The site on this target, a DUF2442 domain-containing protein from Chloroflexota, posed a problem of mixed chemistry. Its strands and a neighboring loop set hydrophobic side chains among charged ones, so a nanobody had to cover greasy surface without burying charges unpaired. All structures and effects described here came from computation, not experiment.

Target sequence: MVWIVDAKYVKDYQIWLRFNDNTEKIIDFKQKIFSENRRIFMPLKDMEYFKQVFLNRDSDTIQWPNGADIAPETLYGWQPIPVLQREPAM

Starting nanobody: QVQLVQSGGGLVQAGGSLRLSCAASVRGFRILIMGWYRQAPGKQRELVADIILGDTLNYADSGKGRFTISRDNAKNTVYLQMNRLKPEDTAVYYCHAIVLSRDVIEAWGQGTQVTVSS

Predicted complex (target, then binder):
Amino acid sequence: MVWIVDAKYVKDYQIWLRFNDNTEKIIDFKQKIFSENRRIFMPLKDMEYFKQVFLNRDSDTIQWPNGADIAPETLYGWQPIPVLQREPAM
Amino acid sequence: QVQLVQSGGGLVQAGGSLRLSCAASVRGFRILIMGWYRQAPGKQRELVADIILGDTLNYADSGKGRFTISRDNAKNTVYLQMNRLKPEDTAVYYCHAIVLSRDVIEAWGQGTQVTVSS
């Protein structure tokens, strides 16, 4: 069973997370946010709103002011920041 | 306070190599991301490469296959080895770090000029 013990906004759409097992990740939410169509997540496309993420100590996960949250297990399985480069075509 | 001190850079012929260094002055801070950006005249500052959580290497397309980022954790220093340099690599290179104390702090180095002559 995993839960979030610390979380901080980093930059862009990236959040640093620490889990109860001391695993740490920096997750880039941009791809998910801009492909997401559920109404409760739509405000997250605005970076100034995205920055308002906080650790909800009652649920032990990250949340935004409108009540949007992400399950700790989903974050734990989330791929960390992806490689930004492709090999150029020759 | 976090200070990033850069060294290296300069003028080099096309096809040549340069190594950039950046030492972080950290006192009780933990480095989350550390790496390099560059800015050519009239262009936006762009990522070149960074190291995420000390072990995940991330490269922009512009330098892939030619640039190598590495670290010396004992010295809180990152290096950018730039090989097969092209005139298009001419820019001011900036060391960049995201550090964690109680809060997240962004820091930038002073910048170093890299000039690649044809």
């Amino acid at each position: 069973m995993v839960w979030i013990v610390d979380a901080k906004y980093v930059k862009d759409y990236q959040i640093w997370l620490r889990f109860n097992d001391n695993t740490e990740k920096i997750i880039d939410f941009k791809q998910k946010i801009f492909s997401e169509n559920r109404r409760i997540f739509m405000p997250l496309k605005d970076m100034e709103y995205f920055k308002q993420v906080f650790l909800n100590r009652d649920s032990d996960t990250i949340q935004w002011p409108n009540g949007a949250d992400i399950a700790p297990e989903t974050l734990y399985g989330w791929q960390p920041i992806p490689v930004l480069q492709r090999e150029p075509a020759m | 306070q976090v200070q990033l001190v850069q060294s290296g850079g300069g003028l080099v012929q096309a096809g040549g190599s340069l190594r950039l260094s950046c030492a972080a002055s950290v006192r009780g801070f933990r480095i989350l991301i550390m790496g390099w950006y560059r800015q050519a005249p009239g262009k936006q500052r762009e990522l070149v490469a960074d190291i995420i959580l000390g072990d995940t290497l991330n490269y922009a397309d512009s330098g892939k296959g030619r640039f190598t980022i590495s670290r010396d954790n004992a010295k809180n220093t990152v290096y950018l080895q730039m090989n097969r340099l092209k005139p298009e690599d001419t820019a001011v290179y900036y060391c960049h770090a995201i550090v964690l104390s109680r809060d997240v702090i962004e820091a930038w180095g002073q910048g170093t000029q890299v000039t690649v002559s044809s």

Numbering ran sequentially along each chain, with no antibody scheme. Each variant was made from, and compared with, the best design so far, called the template. Swaps always refer to the binder.

The first variant combined I52Y in CDR2 with I98Y in CDR3. I52 had rested on target I26 and I81, and I98 on target V10. The pair was predicted to improve binding and became the template. Y52 kept the old contacts and added hydrogen bonds to target K11 and Q14, while Y98 lay against target V10 and K11, although binder Y37 lost its bond to K11. Tyrosine, with a ring and a hydroxyl, plausibly suited this mixed surface, but neither swap was tested alone.

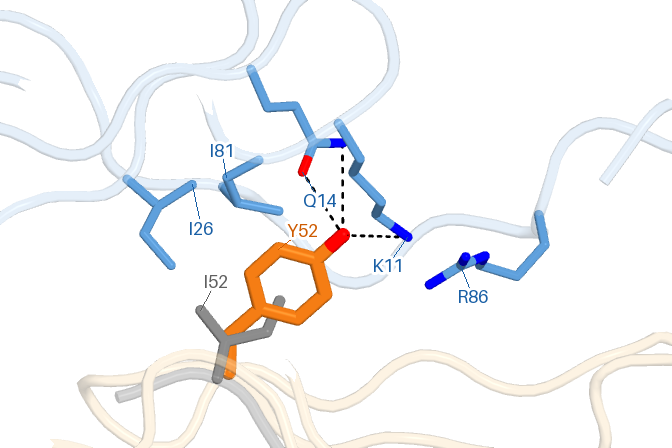
I52Y beside target K11, Q14, I26, I81 and R86, with the old side chain gray, the new one orange and target residues blue. Only one of the repeated predictions is pictured each time, with dashes for its possible hydrogen bonds; the description keeps to bonds found in a majority of the models.

T56W replaced a CDR2 threonine that touched target I81 and P82 and hydrogen-bonded to the I81 backbone. The predicted direction for binding was upward, and W56 was carried forward. The indole lay against target V83 and R86. A broad ring can cover both a hydrophobic side chain and the flat face of an arginine, which probably outweighed the lost bond.

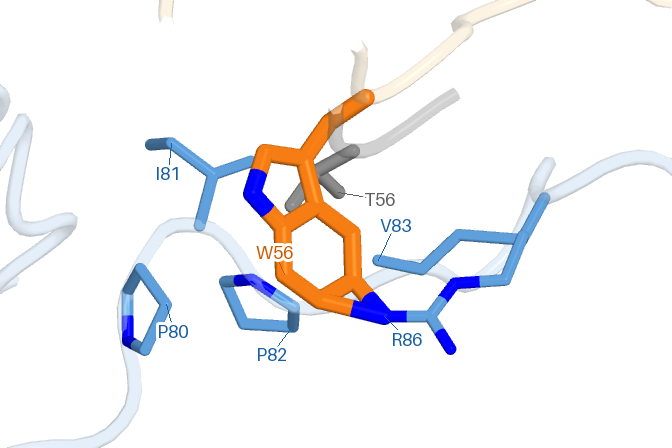
T56W with target P80, I81, P82, V83 and R86.

L32M in CDR1 came with L53D, N58W and Y59V in CDR2. L32 had touched target W16 and L53 target E24, while N58 had no stable partner and Y59 grazed target Q85. In the model, this variant performed far worse than the template. M32 added target I26 and W58 reached target L84, but D53 and V59 found no partners, and binder L100 left target K8. An aspartate near the acidic E24 was a plausible culprit, though not an isolated one.

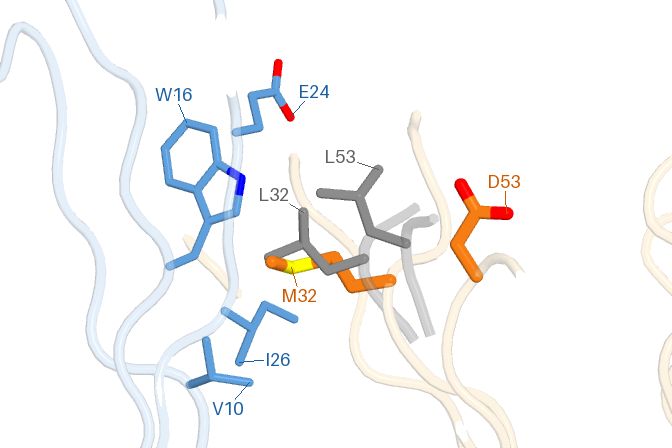
L32M and L53D with target V10, W16, E24 and I26.

W56I exchanged the ring lying on target V83 and R86 for a branched aliphatic side chain. Predicted binding went down. I56 touched target Q85 and formed backbone hydrogen bonds with target L84 and Q85, while binder Y52 left target Q14 and I81 and bonded to W16 and E24. The new bonds apparently could not make up for the missing ring and the rearrangement around Y52.

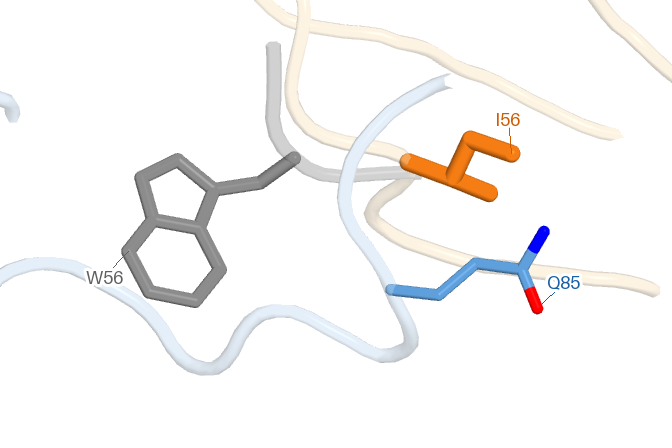
W56I near target Q85, with the old binder laid onto the new pose.

D50A and N58D altered two CDR2 residues, of which D50 formed a salt bridge with target K11 and N58 had no lasting contact. The computed effect on binding was detrimental. Neither new residue engaged the target. Removing the countercharge to K11 was the simplest explanation, though the new acid at 58 may have contributed.

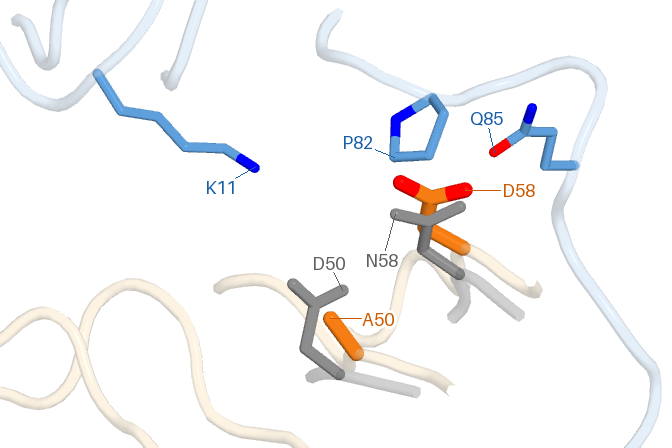
N58D and D50A with target K11, P82 and Q85.

Another variant combined Y52K, L57W, Y59W and, in CDR3, D103Q. Y52 had engaged target K11, Q14, I26 and I81, L57 had touched E87, Y59 had grazed Q85, and D103 had paired with K8. These swaps made for a much worse predicted binder. The pose shifted, K52 kept only target I26, W57 met R86 and W59 brushed L84. Both Q103 and binder R102 were left without bonds to target K8. A lysine near target K11 may have been repelled, but the blame could not be divided.

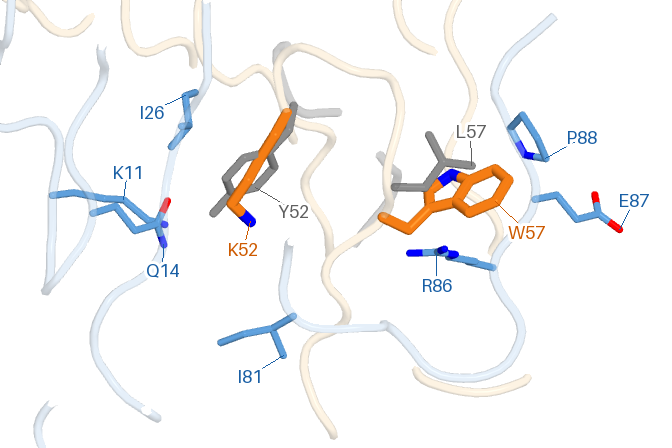
Y52K and L57W with target K11, Q14, I26, I81, R86, E87 and P88.

L53M and V104L changed a leucine touching target E24 and a CDR3 valine touching target K8 and V10. Given both, the nanobody was expected to bind less well. M53 spread onto target W16 and I26, but L104 kept only V10, and target K8 lost its salt bridge with binder D103 and its backbone hydrogen bond with binder R102. The longer leucine may have nudged CDR3 off the strand.

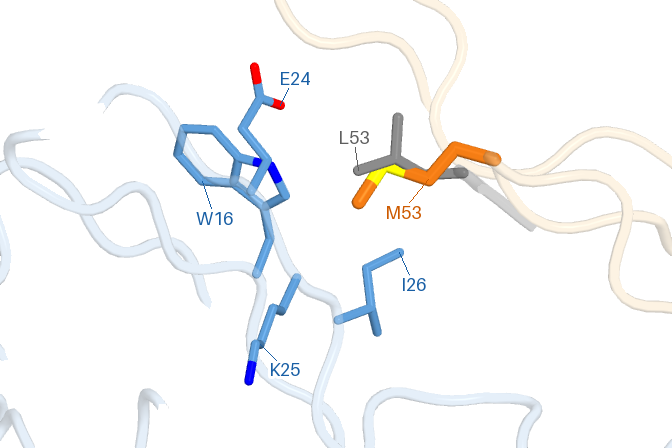
L53M with target W16, E24, K25 and I26.

Y52I with W56I removed the tyrosine bonded to target K11 and Q14 and the tryptophan on target V83 and R86. Modelled binding moved downward. I52 retained target I26 and I81 without the hydrogen bonds, and I56 only skimmed V83 and Q85. Since W56I had already hurt alone, the cost of Y52I remained uncertain.

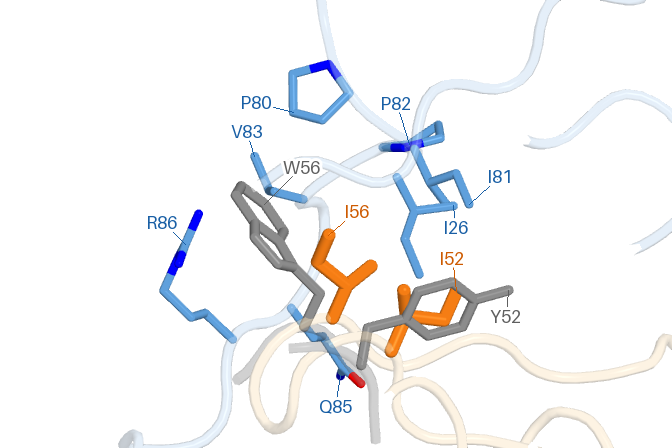
Y52I and W56I with target I26, P80, I81, P82, V83, Q85 and R86.

R30K changed the CDR1 arginine that formed a salt bridge with target E24. The variant was predicted to perform on par with the template, which was retained. K30 made the same bridge, suggesting that either positive side chain would serve.

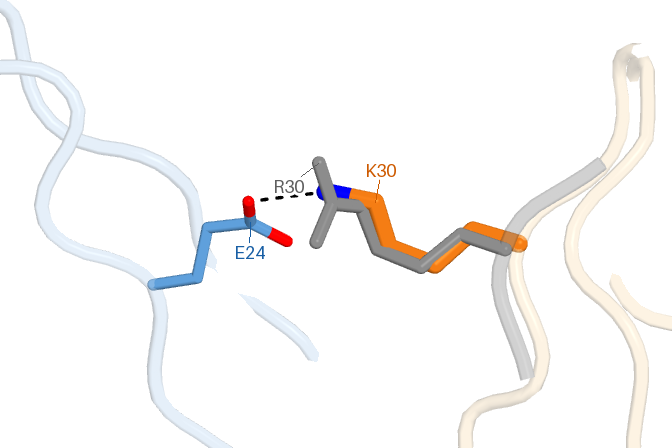
R30K with target E24.

L53F put a ring in place of the leucine touching target E24. Computed binding stayed about where it was, and the template stood. F53 also reached target W16, K25 and I26, so there seemed to be room for a larger hydrophobic residue. The contacts did not explain why this brought no gain.

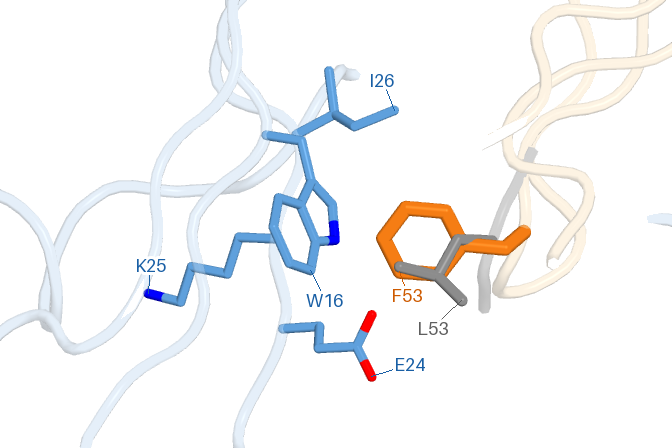
L53F with target W16, E24, K25 and I26.

R30K returned alongside D55K, W56Y and I105F. R30 had paired with target E24 and W56 had covered target V83 and R86, while D55 in CDR2 and I105 in CDR3 had no regular partners. The predicted effect was favorable, and all four swaps entered the template. K30 kept the salt bridge, K55 made a backbone hydrogen bond with target E87, and Y56 lay on target L84 and R86. F105 made no steady contact, and binder D103 lost its bridge to target K8. R30K had been neutral alone, so the gain perhaps came from CDR2, where an acid near E87 was removed and a ring was preserved.

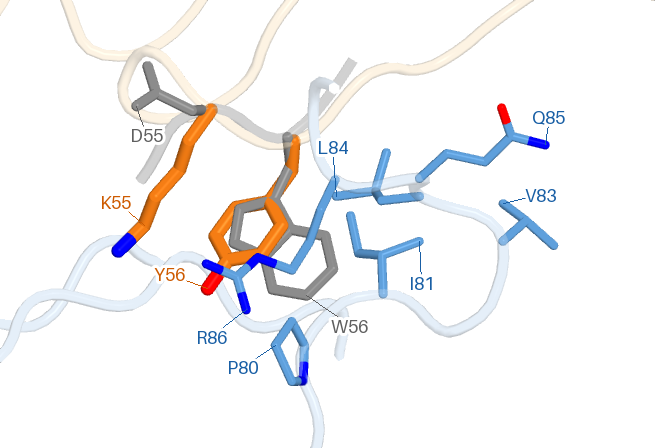
W56Y and D55K with target P80, I81, V83, L84, Q85 and R86.

Y52I and Y56T restored two starting residues. Y52 had bonded to target K11 and Q14 and touched I26, I81 and L84, and Y56 had covered L84 and R86. The pair made for a worse binder in the model. I52 held only target I26, and T56 merely brushed I81 and P82, consistent with the smaller side chains leaving the loop poorly covered.

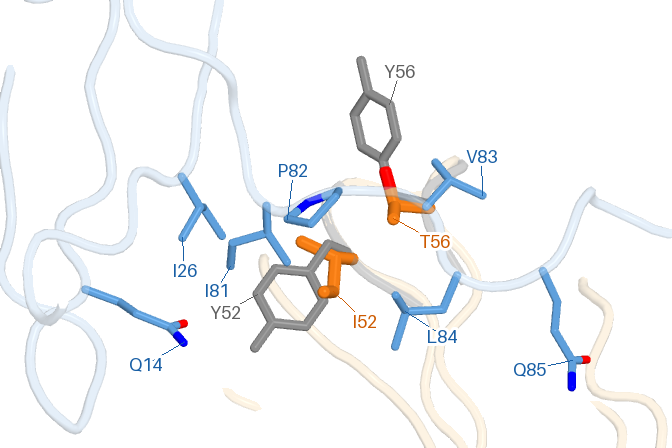
Y52I and Y56T with target Q14, I26, I81, P82, V83, L84 and Q85.

Y56Q alone replaced the ring on target L84 and R86 with a flexible amide. With this swap, the nanobody was expected to bind far worse. Q56 kept just a backbone hydrogen bond to target L84. As with isoleucine, main-chain bonding seemed a poor substitute for an aromatic face.

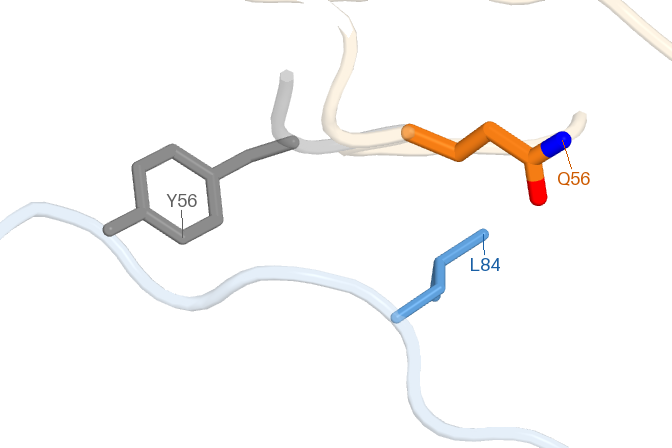
Y56Q near target L84, with the old binder laid onto the new pose.

G54H and K55Y changed a CDR2 glycine with no stable contact and the lysine whose backbone bonded to target E87. The computed trend in binding was downward. H54 found no partner and Y55 only grazed target E24 and E87, although binder Y56 gained target I81. The loss of the backbone bond, the positive charge or glycine's flexibility could each have mattered.

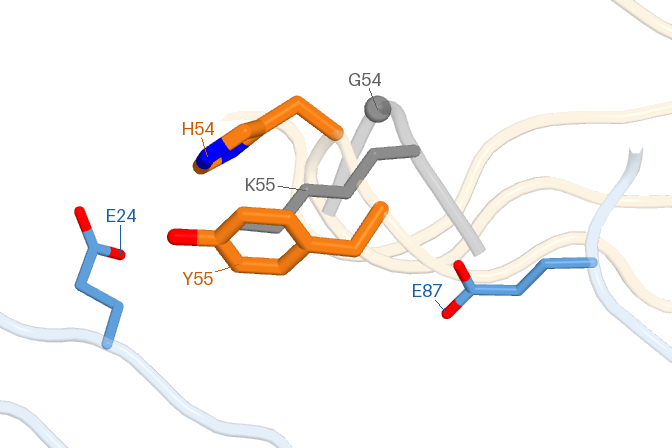
K55Y and G54H with target E24 and E87.

L57K was paired with Y98I. L57 had touched target E87 and made a backbone hydrogen bond with target Q85, and Y98 had rested on target V10 and K11. The variant was predicted to perform worse than the template. K57 only skimmed target P82 and Q85, while I98 kept the tyrosine's partners. Elsewhere, binder Y52 lost its bond to target K11, binder R102 its bond to K8, and binder V104 its contact with V10, suggesting a general loosening.

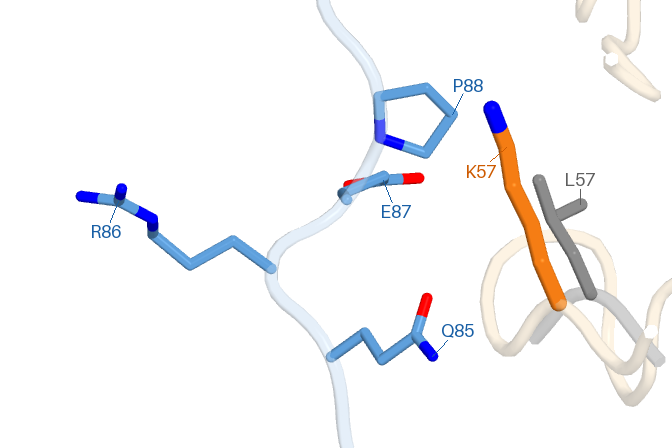
L57K with target Q85, R86, E87 and P88.

I33E in CDR1 was combined with D50W, L57Y and V104K. I33 had rested on target I26, D50 had grazed K11, L57 had engaged Q85 and E87, and V104 had touched K8 and V10. Predicted binding fell sharply. The complex could not be modelled reliably, so no new contacts could be assigned. An acid facing target I26 and a lysine beside target K8 were both plausible liabilities.

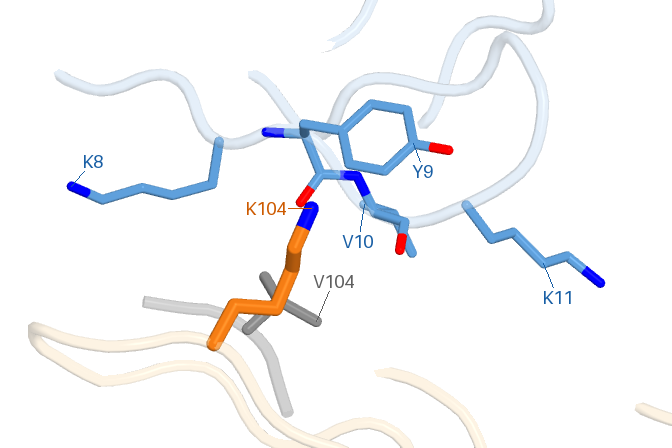
V104K with target K8, Y9, V10 and K11, with the variant laid onto the earlier design's pose.

The best design overall carried R30K, I52Y, D55K, W56Y at the original T56, I98Y and I105F. It was predicted to bind far better than the start, with a confidently modelled interface.

Final nanobody: QVQLVQSGGGLVQAGGSLRLSCAASVRGFKILIMGWYRQAPGKQRELVADIYLGKYLNYADSGKGRFTISRDNAKNTVYLQMNRLKPEDTAVYYCHAYVLSRDVFEAWGQGTQVTVSS

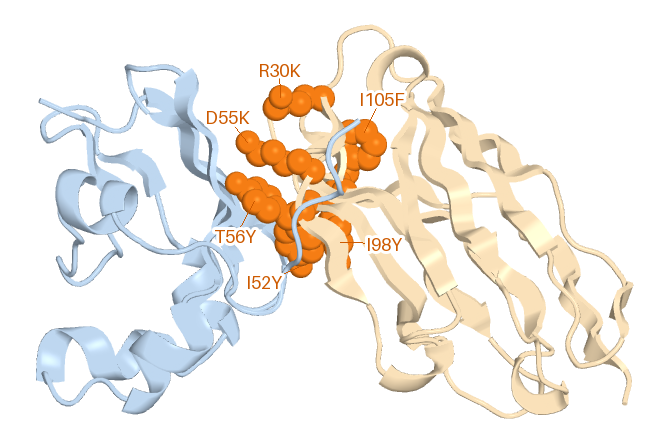
The whole final complex, with the target pale blue, the binder pale orange and the side chains that differ from the start as orange spheres.

The predictions most clearly favored an aromatic residue at binder position 56, tryptophan or tyrosine, against target R86 and the hydrophobic loop residues near it. They also favored tyrosine at 52, bonding to target K11 and Q14 while covering I26 and I81, and tyrosine at 98 over target V10 and K11, though neither was isolated. Arginine or lysine at 30 answered target E24, and leucine or phenylalanine served at 53. Binder K55 and L57 held the target loop through their backbones, L32, I33 and L100 covered target W16 and I26, and R102 and V104 held the strand around target K8.

The predictions argued against isoleucine or glutamine at 56. On the weaker evidence of combined swaps, they also argued against removing D50, enlarging V104, placing like charges near target K8, K11 or E24, and putting charges in place of the hydrophobic residues at 33 and 57.